The binder covers a surface of short strands, loops and a C-terminal helix on a HypC/HybG/HupF family hydrogenase formation chaperone from the Patescibacteria group. The binder is an antibody Fv, numbered sequentially along each chain. All structures and binding effects described here are computed, and none has been measured.

Target sequence: MCVTFPGKIISKKGMTAVVESNGRKVEIKIDAVPDVKKEDWILVYGDLALKRMSKKEAEETIKILSND

Starting design: VH: EVQLQQSGPELVKPGASVKMSCKASGYVPRSAIFHWNKQSHGKSLEWIGYIIVHLEHTGYNHKFKGKATLTVDKSSSTAYMDVRTLTSEDSAVYYCGRDHKGILDYWGQGTTLTVSS VL: DVLMTQTPLSLPVSLGDQASISCRSSQTLVDVWGENILEWYLQKPGQSPKLLIYKASNRASGVPDRFSGSGSGTDFTLKISRVEAEDLGVYYCFQLLHLPPTFGGGTKLEIK

Computed backbone of the complex, before any changes:
Amino acid sequence: MCVTFPGKIISKKGMTAVVESNGRKVEIKIDAVPDVKKEDWILVYGDLALKRMSKKEAEETIKILSND
Amino acid sequence: EVQLQQSGPELVKPGASVKMSCKASGYVPRSAIFHWNKQSHGKSLEWIGYIIVHLEHTGYNHKFKGKATLTVDKSSSTAYMDVRTLTSEDSAVYYCGRDHKGILDYWGQGTTLTVSS
Amino acid sequence: DVLMTQTPLSLPVSLGDQASISCRSSQTLVDVWGENILEWYLQKPGQSPKLLIYKASNRASGVPDRFSGSGSGTDFTLKISRVEAEDLGVYYCFQLLHLPPTFGGGTKLEIK
């Protein structure tokens, strides 16, 4: 089942990206955030990138998710 | 058990705006996501958009960008949708849904909007 | 946008019959983990939709085992082994793999 979790862009090919999220590397669709680059943080939902995140925002989100 | 209570029916004139609400009760994680869907009479559902509560981040179906605006009150776990510049084509039942593990498994009862002169 | 095509649009049945509803998507609904991200909902008259099936084949909590989902990729089927009166209504397939999420046009299950 899908949950939201921050992920970090490893590489990009067209409208997909390899993202490291929650200890895993996964291919993610980036249609909603086509301008992301390597090392950018994103919010992952299933195999979708929902928004670009700052590193600080990603860390805060991980903290919230660990408390939920 | 999670329950989503939506605001009551609205009868409005063309050109007006309406703001409807969706209040969640029961256990609602801070990471909750609310979705909104439109159903015109006798037709299928159209997805409007989502809002992620703790980030107040929204995403919209391109068809509803500029038409619908989604907001949330974090403290009360209440999602809102403002629909502007109303026409008869906006007459529909509007549903909120809570995303649970990637699925819309909790739906509100719907808010009926009727736009009539 | 991903087009979700349901057939038939209307499915008249007698109580106790088997029912079969098809949903076809214009793009694959297989995610990066190999899961088919396809949901089925039932909307009874005057009610909100209720989740029946998620990930193409998993029954949601409280859904009777006479409901089963199958299929993969772009072709999916919902089956009801023995239709009961409470099963009547409109069935929708739904995908949330591609933005924007989209619903099928619906299949009305009704008495002959």

Binder residues are labelled heavy or light throughout. At the start, CDR-H1 meets target I64 and D68 at the C-terminus, CDR-H2 reaches target L50, K51 and M53, and both chains approach target Y45. CDR-L1 lies against target R24, V26, G46 and D47. Each variant is compared with the baseline, the best design so far.

The variant combining heavy R30Y, heavy K101F and light K55Y is predicted to bind far less tightly than the baseline. Originally, heavy R30 rests on target I64 and hydrogen-bonds through its backbone to D68, heavy K101 grazes target M1 and C2, and light K55 lies against target M1. With aromatic rings replacing these flexible, positive side chains, no reliable pose emerges. The loss cannot be assigned to any one substitution.

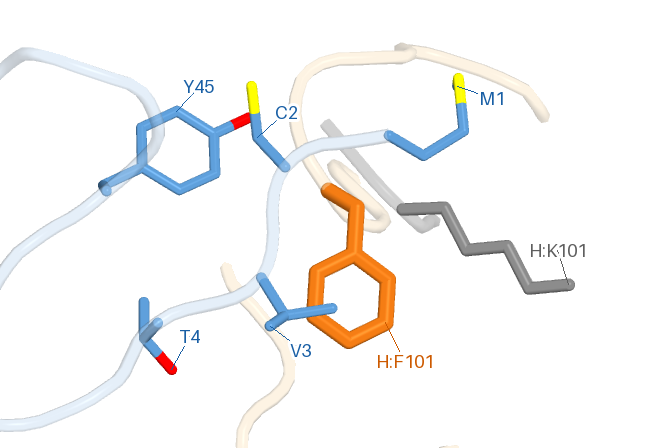
Heavy K101F is laid onto the earlier pose near target M1, C2, V3, T4 and Y45, with the old side chain gray, the new one orange and target residues blue. Here and below, any dashes link polar atoms that lie close in one sampled model; the discussion ignores those that don't recur across predictions.

When heavy R30N is applied alone, predicted binding stays about the same. Asparagine keeps both the contact with target I64 and the backbone hydrogen bond to D68, so arginine's length and charge seem dispensable. The baseline is unchanged.

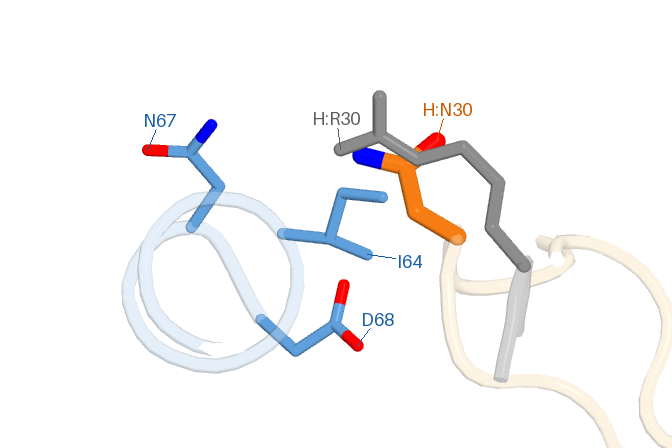
Heavy R30N is shown with target I64, N67 and D68.

Under heavy A32L, computed affinity rises, and this variant becomes the baseline. Neither side chain touches the target steadily, while heavy P29 loses its packing on target D68 and light V32 its packing on target D47. The contacts do not explain the gain, although leucine might help support CDR-H1 from within.

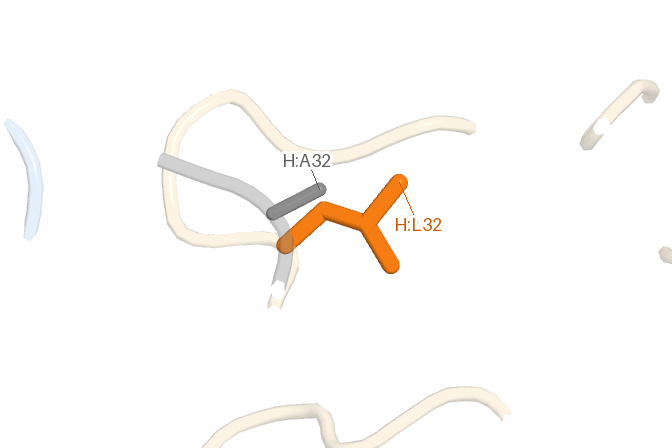
Heavy A32L is shown with the old binder laid onto the new pose and no target residue close enough to draw.

Modelling suggests that heavy L55A severely hinders recognition. Leucine in this CDR-H2 position packs against target M53, whereas the alanine variant has no dependable pose. A lone methyl group probably cannot fill the same nonpolar space.

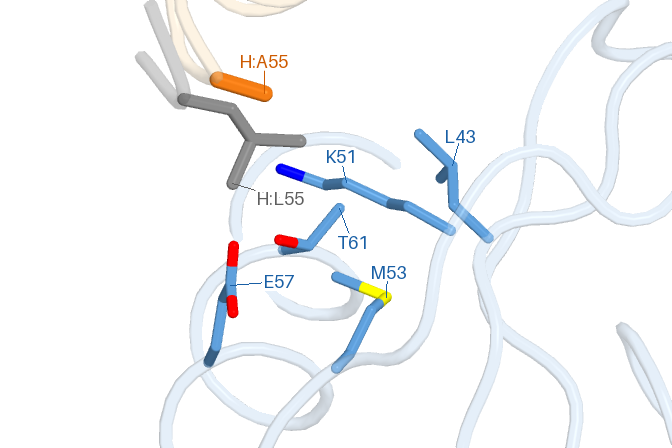
Heavy L55A is shown with target L43, K51, M53, E57 and T61.

For heavy H57E, predicted affinity improves, and the substitution is carried forward. Histidine lies against target K51, and glutamate keeps that contact while adding a salt bridge. Elsewhere, heavy Y50 gains contact with target Y45, heavy L55 with target L43, and heavy K101 with target C2. Either the charge pairing or this closer fit could contribute.

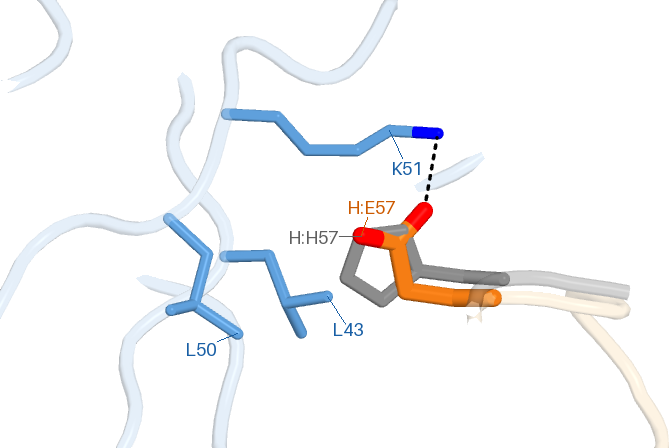
Heavy H57E is shown with target L43, L50 and K51.

With heavy P29V, heavy Y50H and light L96A together, the binder appears in the model to bind much more weakly. In the baseline, heavy P29 only brushes target D68, but heavy Y50 packs against target Y45 and light L96 hydrogen-bonds to it through the backbone. The variant yields no trustworthy pose. Shrinking both neighbours of that tyrosine is a plausible cause, though no substitution is isolated.

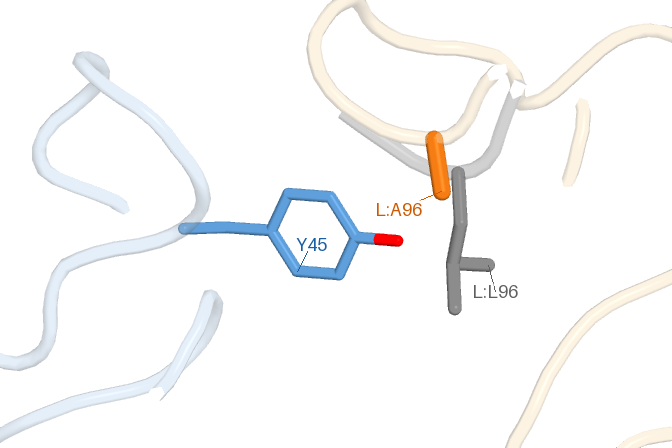
Light L96A is laid onto the earlier pose beside target Y45.

The light L96R variant is expected to bind less tightly than the baseline. Its CDR-L3 backbone hydrogen bond to target Y45 survives, and heavy S31 gains contact with target L65. However, packing is lost between heavy Y50 and target Y45, heavy L55 and target L43, and light V32 and target F5. A long, charged side chain may disturb how both chains sit.

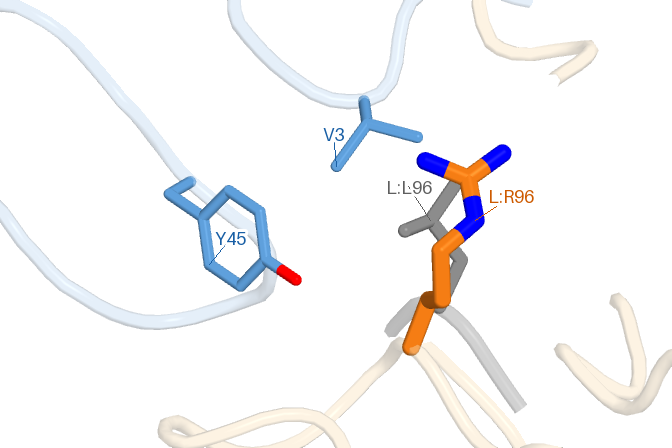
Light L96R is shown with target V3 and Y45.

When heavy D99E, heavy G102S and light D31S are applied together, predicted binding strengthens, and all three enter the baseline. Heavy 99 and light 31 have no steady target contact before or after. In CDR-H3, heavy G102 only skims target V3, whereas serine packs against it and hydrogen-bonds to its backbone. Heavy E57 also reaches target L43, while heavy R30 loses its bond to target D68 and heavy K101 leaves target C2. The gain can be credited only to the set.

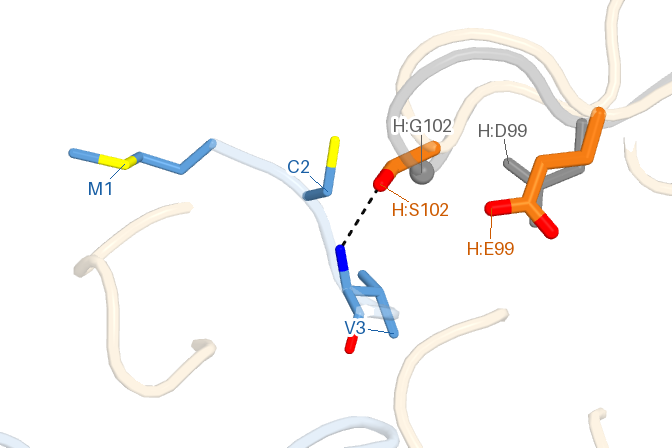
Heavy G102S and heavy D99E are shown with target M1, C2 and V3.

Under heavy L55F, computed affinity falls sharply. Phenylalanine retains leucine's contacts with target L43 and M53 and adds T61, but the pose shifts. Heavy I33 and heavy H35 gain contacts with target Y45, while heavy H54 loses its hydrogen bond to target T61 and its packing on I64. The ring seems too bulky to fit without displacing CDR-H2.

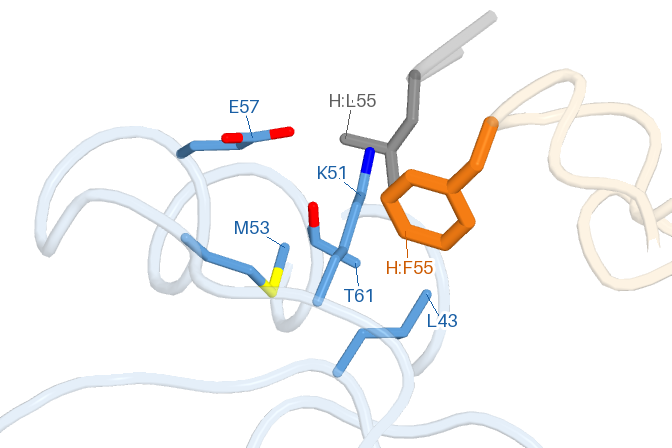
Heavy L55F is shown with target L43, K51, M53, E57 and T61.

Modelling suggests that light L96R, now made on the updated baseline, greatly hinders recognition. The backbone bond to target Y45 again persists, yet heavy Y50 lets go of that tyrosine, and heavy L55 and heavy E57 both leave target L43. The recurring losses suggest that this light-chain leucine helps seat CDR-H2.

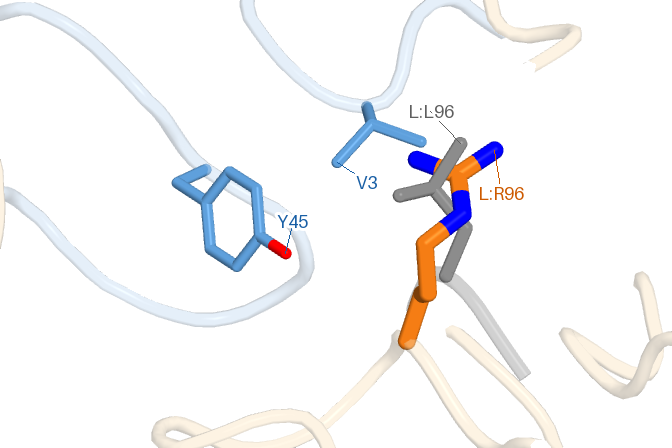
Light L96R is shown on the updated baseline with target V3 and Y45.

For light L99V, predicted affinity is greatly diminished. Both side chains pack against target Y45, and heavy S102 gains a hydrogen bond to the backbone of target M1. However, heavy E57 parts from target L43, heavy K101 from target D68, and light V32 from target F5. Valine is shorter and branches nearer the backbone, so it may reach the tyrosine at the expense of the wider fit.

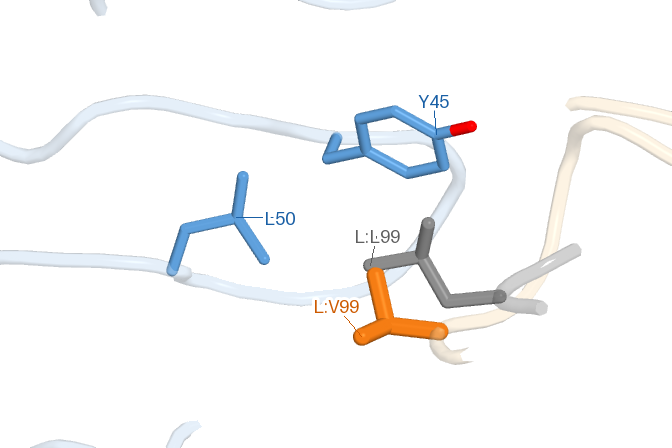
Light L99V is shown with target Y45 and L50.

With heavy S102Y, the binder appears in the model to bind less tightly. Tyrosine spreads over target M1, C2 and V3 but gives up serine's hydrogen bond to V3. Although heavy I52 gains contact with target T4, light W33 loses its bond to the backbone of target C2. The large ring probably crowds the target's N-terminus.

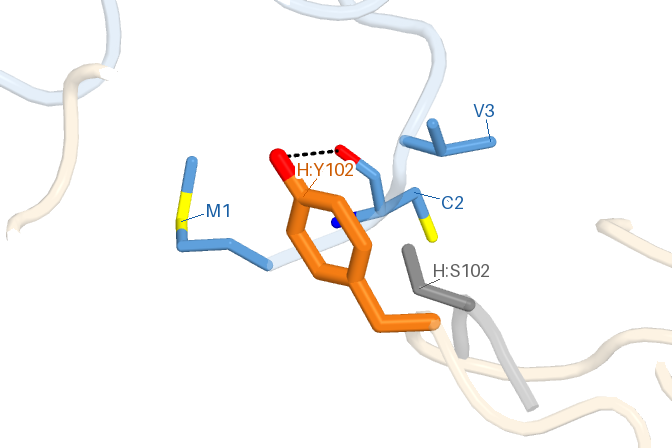
Heavy S102Y is shown with target M1, C2 and V3.

The heavy S31T variant is predicted to bind more weakly than the baseline. Threonine keeps serine's backbone and side-chain hydrogen bonds to target D68 and adds packing against I64, L65 and D68. These contacts leave the decline unexplained, though the extra methyl group may be awkward beside the helix end.

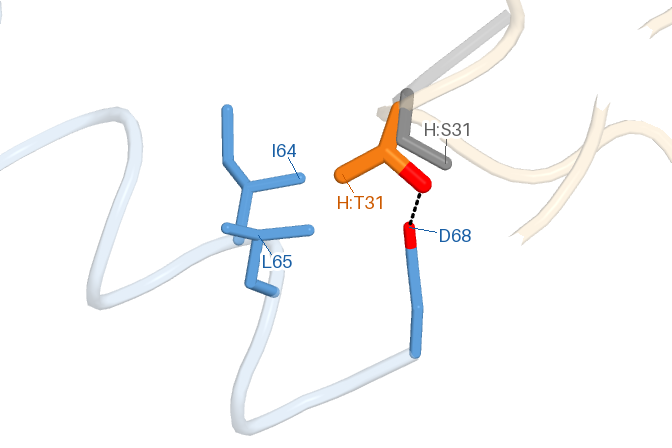
Heavy S31T is shown with target I64, L65 and D68.

When heavy E57H is applied, modelled binding is essentially unchanged, and the baseline keeps glutamate. Histidine loses the salt bridge but still lies against target L43 and K51. In this background, the charge pair therefore seems unnecessary, which cautions against attributing the earlier gain to it alone.

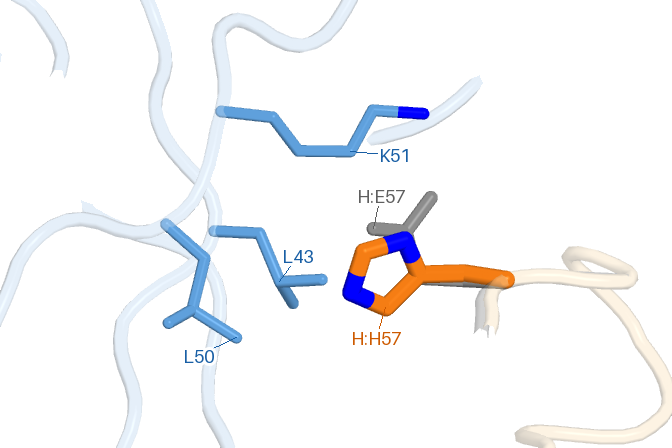
Heavy E57H is shown with target L43, L50 and K51.

Under heavy I52F, computed affinity hardly moves. Isoleucine makes only glancing contact with target T4 and L43, whereas phenylalanine packs against T4 and T61. This part of CDR-H2 apparently has room for a ring but gains little from one, and isoleucine stays.

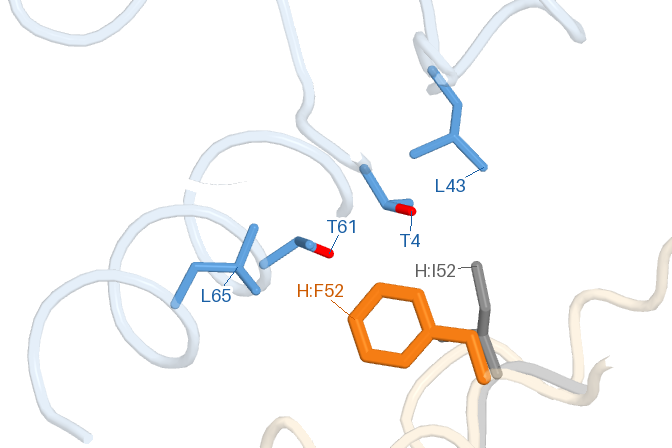
Heavy I52F is shown with target T4, L43, T61 and L65.

Modelling suggests that heavy S102G leaves recognition about the same, so serine remains. Glycine gives up the hydrogen bond and packing at target V3, but light E35 gains a bond to the backbone of target M1 and heavy R30 regains its bond to target D68. These may compensate. Small size seems to matter more here than the hydroxyl, and serine alone is unlikely to explain the earlier gain from three substitutions.

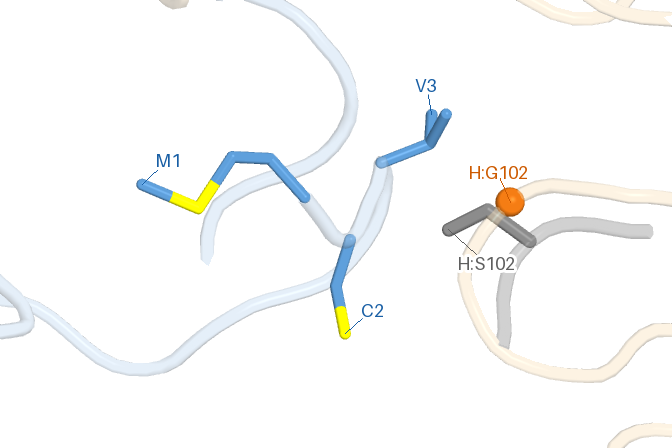
Heavy S102G is shown with target M1, C2 and V3.

For heavy L55H, predicted affinity drops steeply. Histidine keeps target L43 and hydrogen-bonds to T61, but abandons M53. Heavy H54 loses its own bond to target T61, heavy Y50 leaves target Y45, and heavy E57 leaves target L43. Together with alanine and phenylalanine, this result suggests a site that needs leucine's size, shape and nonpolar character.

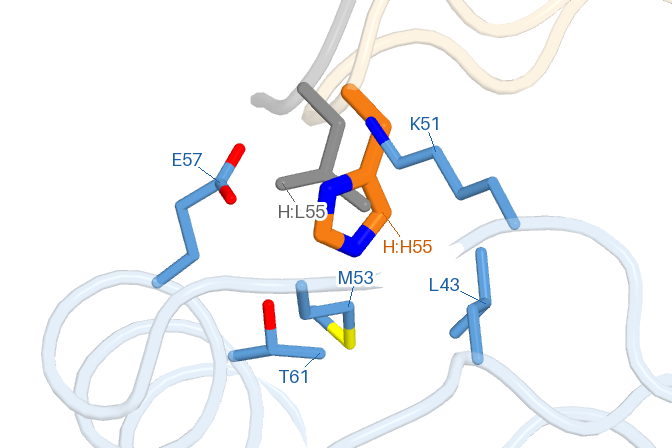
Heavy L55H is shown with target L43, K51, M53, E57 and T61.

With heavy R30K, the binder appears in the model to bind about as tightly, and the baseline stands. Lysine rests against target I64 just as arginine does. Like asparagine, it suggests that several polar side chains can supply this contact.

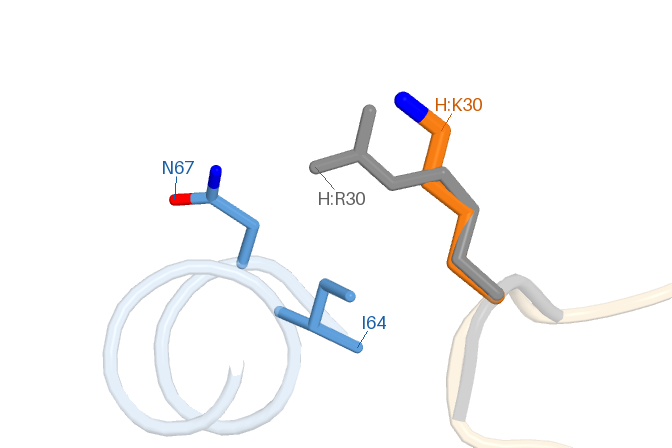
Heavy R30K is shown with target I64 and N67.

The best design carries heavy A32L, heavy H57E, heavy D99E, heavy G102S and light D31S. It is predicted to bind far better than the starting design, with a confidently modelled interface.

Final design: VH: EVQLQQSGPELVKPGASVKMSCKASGYVPRSLIFHWNKQSHGKSLEWIGYIIVHLEETGYNHKFKGKATLTVDKSSSTAYMDVRTLTSEDSAVYYCGREHKSILDYWGQGTTLTVSS VL: DVLMTQTPLSLPVSLGDQASISCRSSQTLVSVWGENILEWYLQKPGQSPKLLIYKASNRASGVPDRFSGSGSGTDFTLKISRVEAEDLGVYYCFQLLHLPPTFGGGTKLEIK

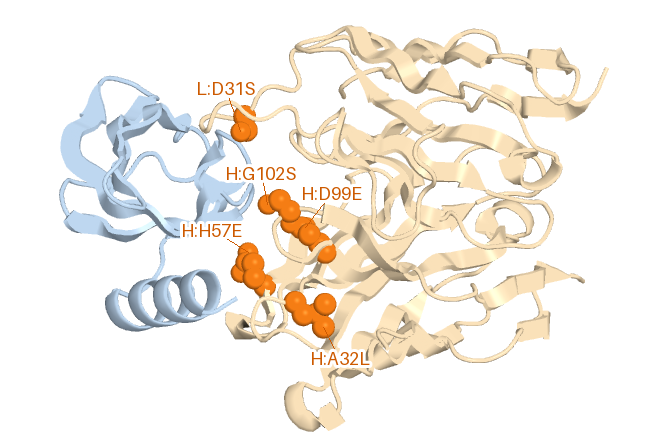
The whole final complex is shown with the target pale blue, the binder pale orange and side chains that differ from the start as orange spheres.

Against this target, the predictions favor a closely fitted nonpolar centre. Heavy 55 needs leucine against target L43 and M53, in preference to a smaller residue or a ring. Target Y45 is held by heavy Y50, light L96 and light L99, where arginine at light 96 and valine at light 99 should be avoided. Light V32 and light W33 cover the patch around target F5 and V26, light I37 meets target V3, and heavy H54 engages target T61 and I64, although none of these is tested by substitution.

Near the target's termini, the predictions favor small side chains: serine or glycine at heavy 102 beside target V3, and serine over threonine at heavy 31 beside target D68. Glutamate suits heavy 57 opposite target K51, though histidine does about as well in the final background. Heavy 30 accepts arginine, lysine or asparagine, heavy 52 accepts isoleucine or phenylalanine, and leucine is preferred to alanine at heavy 32 despite making no steady contact. Above all, the predictions disfavor added bulk that wins a local contact while loosening its neighbours.